Fitting a minibinder to a Megasphaera zinc finger domain-containing protein

How does a small helical protein grip a surface with so few large side chains to hold? The site on this target, a zinc finger domain-containing protein from Megasphaera, is a helix and its neighbouring loops, rich in glycine and alanine. Such residues leave backbone within reach, and any polar group that a binder buries gives up its hydrogen bonds to water.

The target, possibly one domain of the full protein: GEAFTAAYLRQCLAGKKRMIKALLLDQHVVAGLGNIYVDEALFVAHIRPDRQAATISRTEVGKLHAAIGRVLAQGLAHGGTTIRDFVDSNGREGTNQSFLQVYGREGMPCPHCGTRLVYTKVSGRGTRYCPHCQRKRRRTQHV

The starting binder, 64 residues in three helices: PRSPREEIRRLIDEARRSGGYPLLAYLAQVVHSRARRNRGITPEEYLAIFREAIREYRRRRRRR

The predicted pose of the binder on its target:
Amino acid sequence: GEAFTAAYLRQCLAGKKRMIKALLLDQHVVAGLGNIYVDEALFVAHIRPDRQAATISRTEVGKLHAAIGRVLAQGLAHGGTTIRDFVDSNGREGTNQSFLQVYGREGMPCPHCGTRLVYTKVSGRGTRYCPHCQRKRRRTQHV
Amino acid sequence: PRSPREEIRRLIDEARRSGGYPLLAYLAQVVHSRARRNRGITPEEYLAIFREAIREYRRRRRRR
């Protein structure tokens, strides 16, 4: 539709066997959401990029929808990654990527929990995520 | 008067207030691509791209 709502996103994911990252990169779902911003949004939402779309809960969809809006706004505010004079503060020339939390930071500590960020490929695309914050769905044992 | 960075922030905030992010998503697709073609773009030039994209979006919306 014309608007990217949480309800629309939920409809796009329902019943889909594709991995969430691959589906989000599909231009039929969210125009303008490329490889960098998909990784960033999934990190903010705490969703592992190789989860099947059908397994993403209603609560997780809401978090992902909010995360997408947040990372798009941050990217626009930083003027893309090529503007040397346009940074998140008036003195940090050449650090456009400093607002990125996982992209390009494989091997570095997760900004949320300190766990080493990992690099992998999801549907042939270079992918960075935190394995602690972005876990595969776990079945809870009886406790 | 606001600096170009402050004005860009204001426009982003306005775009984000739209439920479902239709303008924000359009801007991310168009503005980011155009800005990348112009290495060393100044904040004033970026703002101009931003404003042009908003005008384009509004024209598309009015076609109904």
């Amino acid at each position: 539709g014309e608007a990217f709502t949480a309800a629309y996103l939920r409809q796009c994911l329902a019943g889909k066997k594709r991995m969430i990252k691959a589906l989000l990169l599909d231009q039929h779902v969210v125009a303008g959401l490329g490889n960098i911003y998909v990784d960033e949004a999934l990190f903010v939402a705490h969703i592992r990029p190789d989860r099947q779309a059908a397994t993403i809960s209603r609560t997780e969809v809401g978090k992902l929808h909010a995360a997408i809006g947040r990372v798009l706004a941050q990217g626009l505010a930083h003027g893309g990654t090529t503007i040397r004079d346009f940074v998140d503060s008036n003195g940090r020339e050449g650090t456009n990527q400093s607002f990125l939390q996982v992209y390009g930071r494989e091997g570095m500590p997760c900004p949320h929990c300190g766990t080493r960020l990992v690099y992998t490929k999801v549907s042939g695309r270079g992918t960075r995520y935190c394995p602690h914050c972005q876990r595969k769905r776990r079945r809870t044992q009886h406790v | 008067p606001r600096s170009p960075r402050e004005e860009i922030r204001r426009l982003i905030d306005e775009a984000r207030r739209s439920g479902g992010y239709p303008l924000l998503a359009y801007l991310a697709q168009v503005v980011h691509s155009r800005a990348r073609r112009n290495r060393g773009i100044t904040p004033e030039e970026y703002l101009a791209i931003f404003r042009e994209a908003i005008r384009e979006y509004r024209r598309r919306r009015r076609r109904r």

Every structure and every change in binding here is computed, not measured. Each mutant is compared with the parent, the best design up to that point, and all swaps are in the binder.

Does the A28E+F50L mutant still hold onto the target as well as the starting design?

Prediction: No, it holds on far less well, and no reliable bound arrangement emerges. In the parent, A28 sits lightly against target L72 and L76, and F50 rests on L76. A carboxylate among leucines is probably costly, and a smaller residue at 50 may loosen the packing, but the two effects cannot be separated.

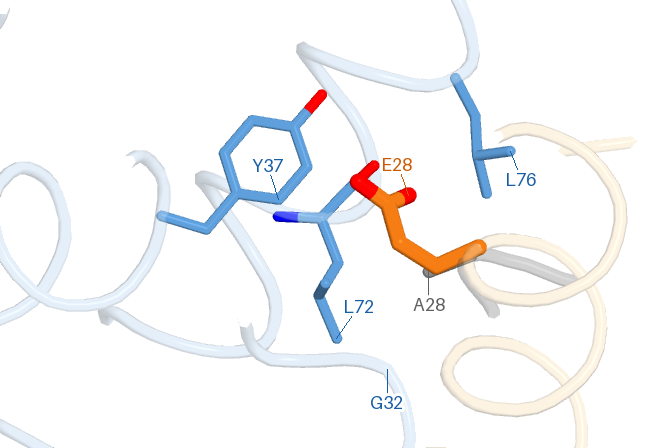
A28E laid onto the parent's pose near target Y37, L72 and L76, with the old side chain gray, the new one orange and target residues blue. In every panel, a dashed line is a polar contact in that particular model; a bond that most other predictions lack is treated as absent in the text.

What does L27W+H32Q do to recognition of the target?

Prediction: Recognition suffers badly, and the binder cannot be placed with confidence. The parent's L27 lies against target L76, while its H32 grazes target Y37, G80 and T81. Tryptophan may be too bulky for the leucine's place, though the glutamine could share the blame.

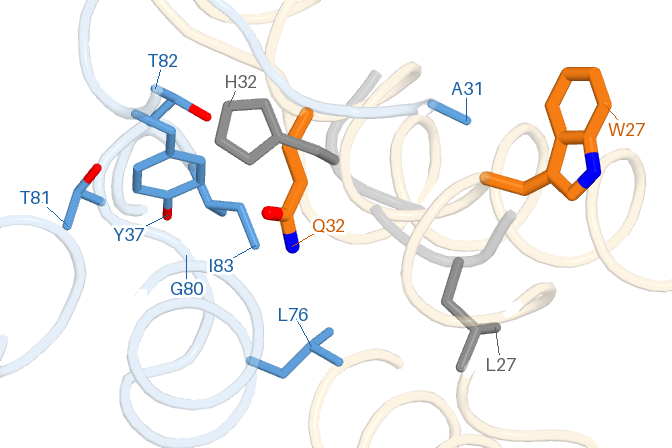
L27W and H32Q with target Y37, L76, G80 and T81.

How would binding shift if the binder took on R16H+L24M?

Prediction: It would likely weaken greatly, with no dependable complex to inspect. Binder R16 originally leans on target R70, and L24 covers G69, L72 and L76 of the target helix. Histidine has less reach than arginine, and methionine is more flexible than leucine, so either might spoil a close fit.

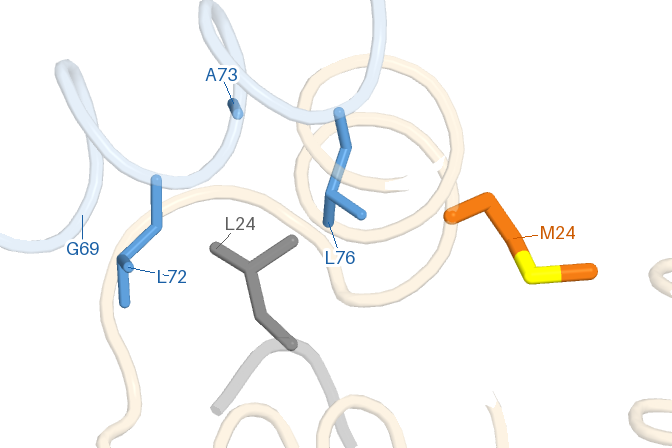
L24M laid onto the parent's pose beside target G69, L72 and L76.

Does the A28L mutant bind less or more avidly than the parent?

Prediction: More avidly. Alanine, in the middle of helix 2, hardly reaches target L72 and L76, whereas leucine packs against both and adds Y37 and G75. It apparently fills a vacant, largely nonpolar space. Nearby, binder A25 settles on target L72, and binder Y21 gains a hydrogen bond to the backbone of target H65. A28L is carried forward.

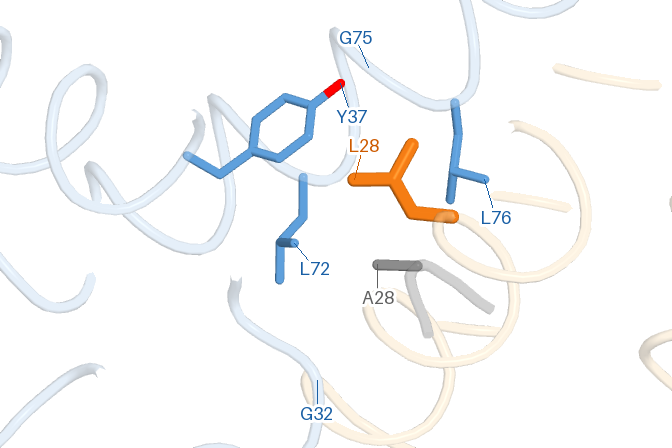
A28L among target Y37, L72, G75 and L76.

Is T42S+P43E neutral as far as binding goes?

Prediction: No, it is strongly detrimental. At the entrance to helix 3, binder T42 brushes target I83 and P43 packs against it. Neither replacement keeps a lasting contact, and binder A25 leaves target L72. Proline offers both a nonpolar ring and a stiff backbone, and losing either could contribute.

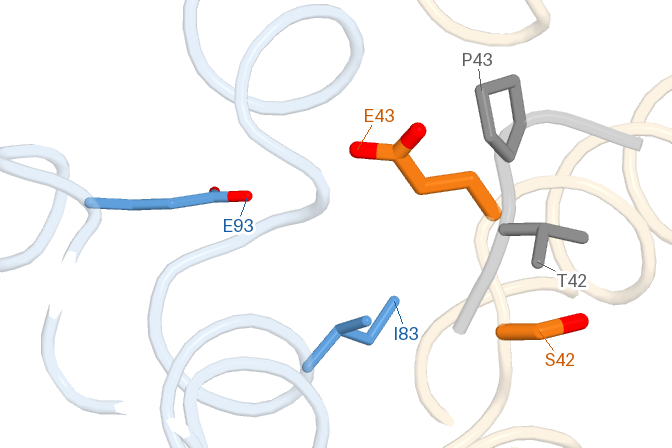
T42S and P43E with target I83 and E93.

Does the Y21K+L24W mutant keep the parent's hold on the target?

Prediction: No, its hold is far weaker, and it sits differently. The parent's Y21 spans target F4, H65, I68, G69 and L72, while L24 meets target L72 and L76. In the mutant, both new side chains lie on L76, with W24 also reaching target G80. Losing a broad ring while adding bulk one turn away plausibly dislodges helix 2.

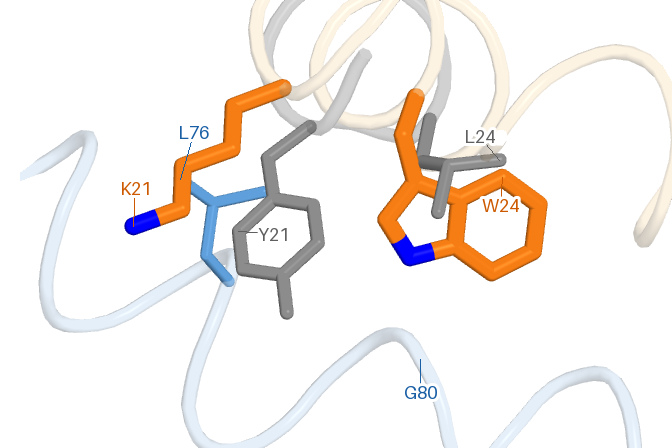
Y21K and L24W near target L76 and G80, with the parent laid onto the mutant's pose.

How is recognition affected by L27K+L28M?

Prediction: It suffers severely, and no trustworthy docking remains. Both of these binder leucines touch target L76, and L28 also meets target Y37, L72 and G75. Lysine brings charge to this greasy cluster and is the likelier culprit, although methionine may also fit poorly.

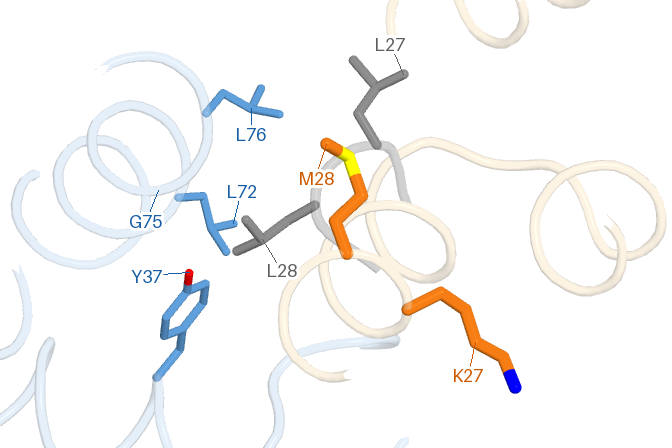
L27K and L28M with target Y37, L72, G75 and L76.

Which way would binding move with Y21F+F50L?

Prediction: It would likely weaken. Binder F21 keeps the tyrosine's packing partners but, lacking a hydroxyl, loses the hydrogen bond to the backbone of target H65. Binder L50 only skims target L76, where phenylalanine packed, and A25 slips off target L72. Both swaps give something up, so neither can be singled out.

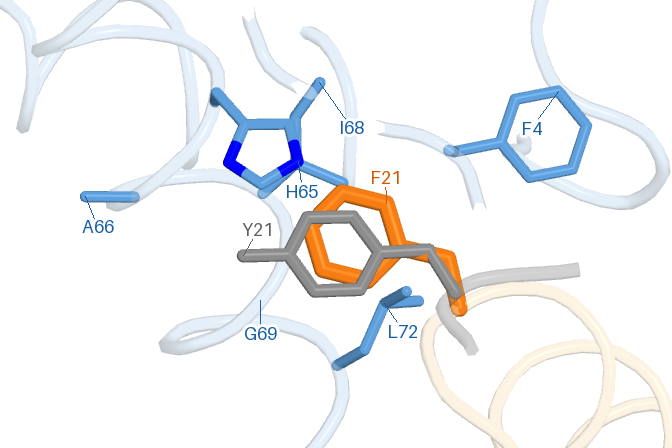
Y21F beside target F4, H65, I68, G69 and L72.

Compared with the parent, is R5Q+L28A a less or more avid binder?

Prediction: Less avid. In helix 1, R5 loses its salt bridge to target D85, and glutamine merely grazes target T81. Alanine at 28 leaves only light contacts with target G32, L72 and L76. The binder shifts, bringing its V31 onto L76. Undoing the helpful A28L probably explains at least part of the loss.

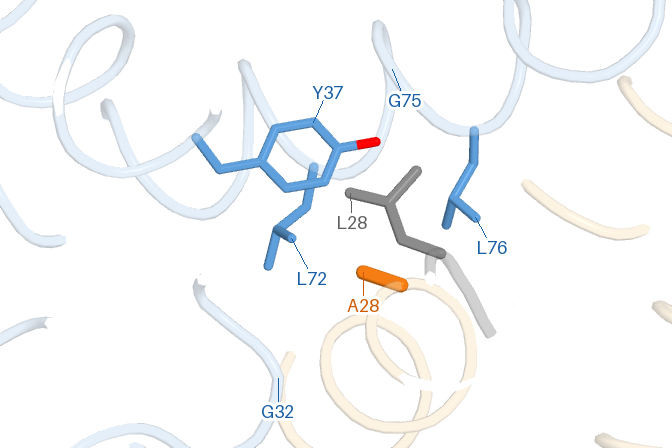
L28A among target G32, Y37, L72 and L76.

Is Y21M+R61H a neutral change for binding?

Prediction: No, it is very detrimental. Binder M21 still covers target F4, H65, I68 and G69, but loses L72 and the backbone hydrogen bond. In helix 3, R61 trades a salt bridge with target E2 for histidine's faint touch on target G1. Binder A25 also loses its packing. These losses may well add up.

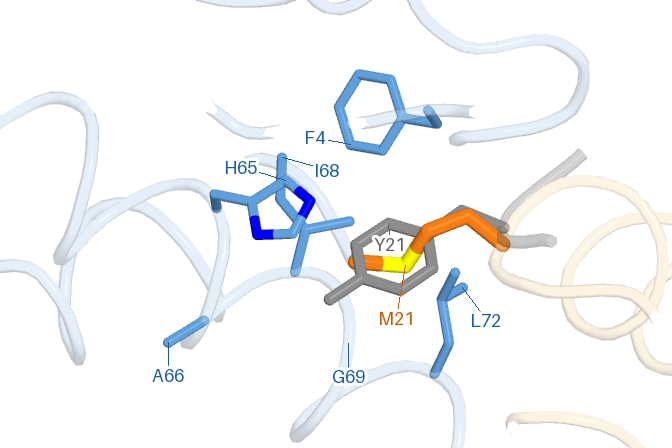
Y21M beside target F4, H65, I68 and G69.

With V31K, does the binder hold on as well as before?

Prediction: No, far less well, and its position on the target becomes uncertain. Binder V31 makes only glancing contact with target L76 and G79, yet this one swap is enough. A long, charged side chain presumably finds too little room or too little water there. Light contact does not mean that a position is free to vary.

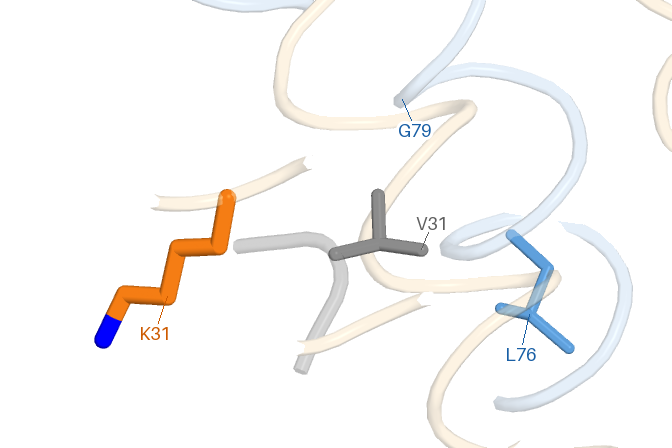
V31K laid onto the parent's pose near target L76 and G79.

What effect does I41Y have on how well the binder recognises the target?

Prediction: Recognition suffers greatly. In the loop after helix 2, isoleucine brushes target T82 and I83, and tyrosine brushes I83 and R84 instead. Binder A25 loses its contact with target L72, but these small differences do not explain so large a drop.

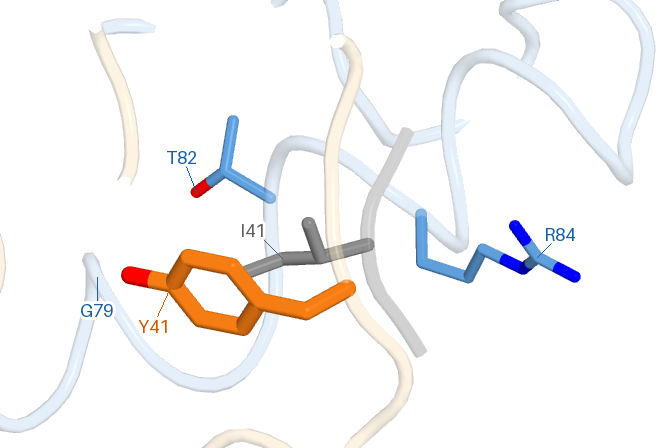
I41Y near target G79, T82 and R84.

How would binding respond to P22H+H32E?

Prediction: It would probably strengthen. At the start of helix 2, H22 keeps proline's contact with target F4, adds target V30 and hydrogen bonds to the backbone of target A31. Where binder H32 scarcely met target Y37, E32 hydrogen bonds to Y37 and to both the side chain and backbone of target T81. A carboxylate suits such hydroxyl and amide donors, though the credit cannot be divided between the swaps. Both join A28L in the parent.

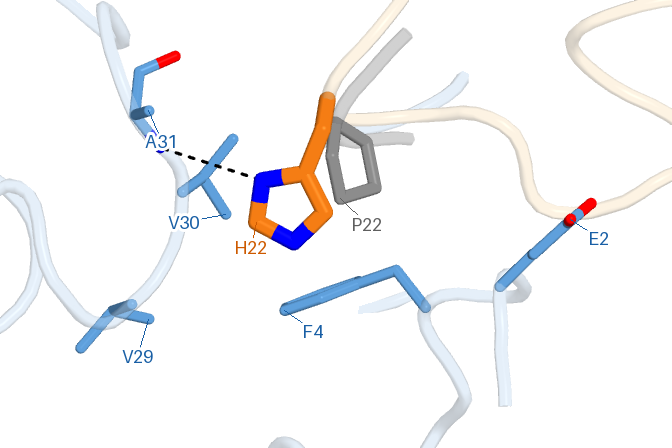
P22H with target F4, V30 and A31.

Is the L24K mutant less or more avid than this parent?

Prediction: Far less avid, with no convincing bound structure. Binder L24 nestles against target L72 and L76. Lysine would probably have to shed water from its charged tip between these leucines, which offer nothing polar in return.

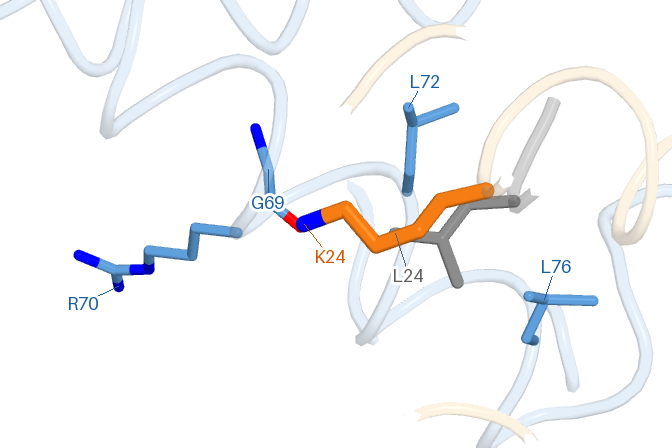
L24K laid onto the parent's pose beside target G69, L72 and L76.

Does Y21F+Y46Q count as neutral for binding?

Prediction: No, it is detrimental. Binder F21 again keeps its packing but loses the bond to target H65. In helix 3, Q46 preserves tyrosine's hydrogen bond to the backbone of target L76 while giving up contact with target G79 and F86. Binder H22 also loses its bond to target A31. A second setback involving Y21F suggests that the hydroxyl matters, without isolating it.

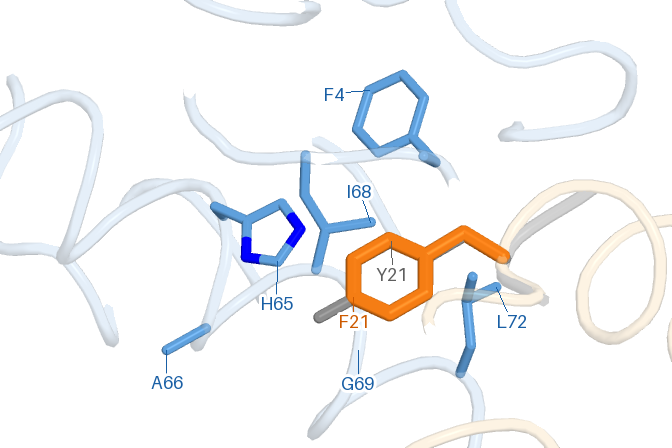
Y21F with target F4, H65, I68 and G69.

Does the Y46Q+F50M mutant hold onto the target as well as the parent does?

Prediction: Yes, and even better. Binder Q46 keeps the backbone bond to target L76, M50 takes over phenylalanine's packing there, and V31 closes onto the same leucine. An unfavourable approach between binder R39 and target R84 disappears. Against that, the Y46 ring contacts, the H22 hydrogen bond and L24's contact with target L76 are lost. Slimmer side chains may let the helices settle better, but the contacts give no clear account. Both swaps are carried forward, and their success casts more suspicion on Y21F in the previous mutant.

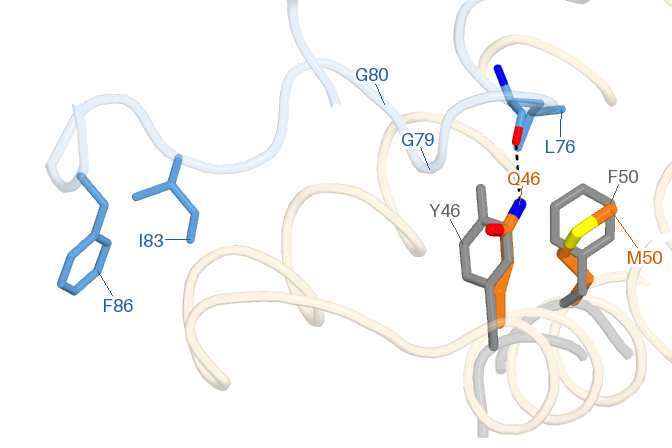
Y46Q and F50M near target L76, G79 and F86.

What would happen to binding if the binder took on R5F+L28V?

Prediction: It would likely weaken sharply. Binder R5 has no stable partner in this parent, and F5 gains packing against target R84. Binder V28 retains target Y37 and L76 but misses G75, while binder V31 loses target G79. Valine is shorter than leucine and less at home in a helix, making it a plausible cause, though R5F is not cleared.

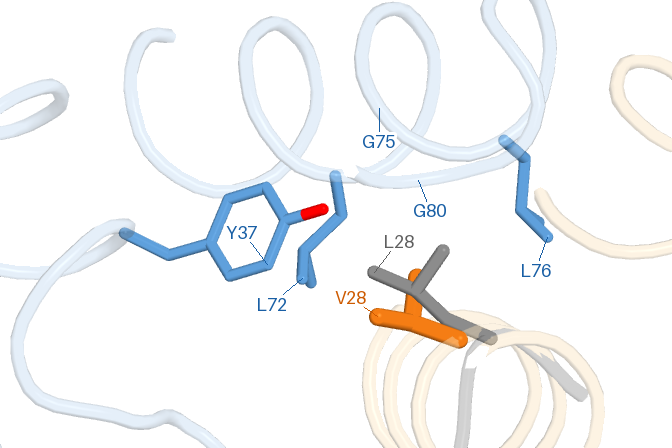
L28V among target Y37, G75 and L76.

Does A15L+A35K bind the target less or more avidly than the parent?

Prediction: About equally avidly. Position 15 in helix 1 makes no persistent target contact with either side chain. In helix 2, K35 keeps alanine's packing on target T82 and adds a hydrogen bond to the backbone of target G80 and a salt bridge to target D85. Binder E32 also packs against target T81. The extra contacts bring no clear gain, and the parent stays.

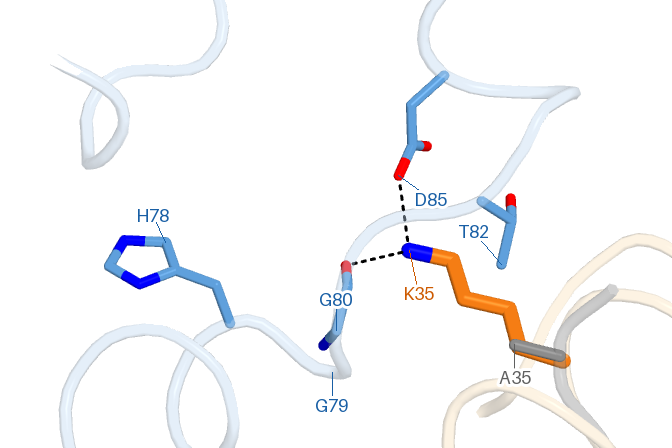
A35K with target G80, T82 and D85.

Is A35K by itself neutral for binding?

Prediction: Yes, essentially neutral. Lysine makes the same contacts with target G80, T82 and D85, while binder R39 comes close to the like charge of target R84. The cost of ordering and partly dehydrating a lysine may cancel its new bonds. A15L therefore seems not to have been masking a benefit, and neither swap is kept.

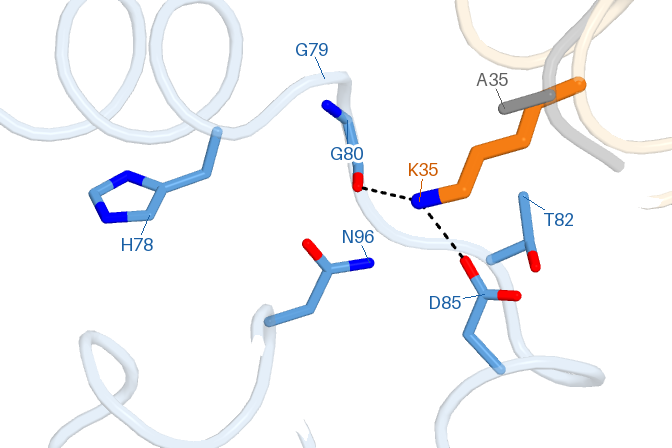
A35K near target G80, T82, D85 and N96.

The best design overall is P22H+A28L+H32E+Y46Q+F50M. Its interface is modelled with confidence, and it is predicted to bind far better than the start.

Its sequence: PRSPREEIRRLIDEARRSGGYHLLAYLLQVVESRARRNRGITPEEQLAIMREAIREYRRRRRRR

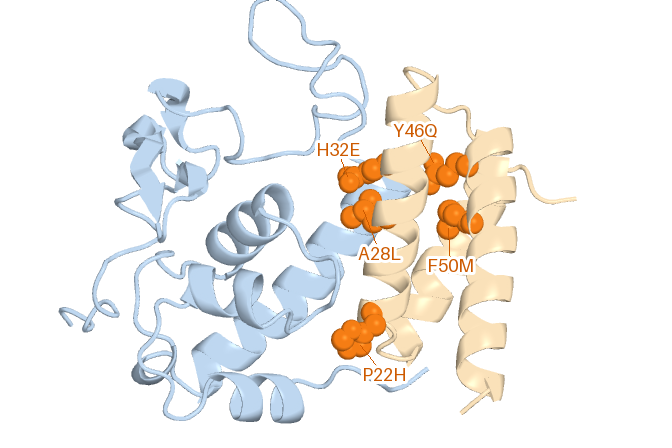
The final complex, with the target pale blue, the binder pale orange and side chains that differ from the start as orange spheres.

What, then, does this target want from a binder? The predictions favor a nonpolar centre around target L72, G75 and L76, supplied by binder L24, A25, L27, L28, V31 and M50, with I12 and R16 packing alongside from helix 1. Leucine at 28 is the best-supported choice, since it is the only gain traced to a single swap.

Around that centre, they favor side chains that meet the target's backbone and hydroxyl groups: tyrosine at 21 for target H65, glutamate at 32 for target Y37 and T81, and glutamine at 46 for target L76. Histidine at 22 covers target F4 and V30. These preferences, like that for M50, rest on paired swaps.

The predictions argue most directly against lysine at binder positions 24 and 31. Paired swaps also warn against charge at 27 or 28, tryptophan at 24 or 27, a smaller residue at 28 and any replacement tried for Y21. Binder residues 41 to 43 are best left alone, and an added salt bridge at the rim, as at 35, is not expected to improve binding by itself.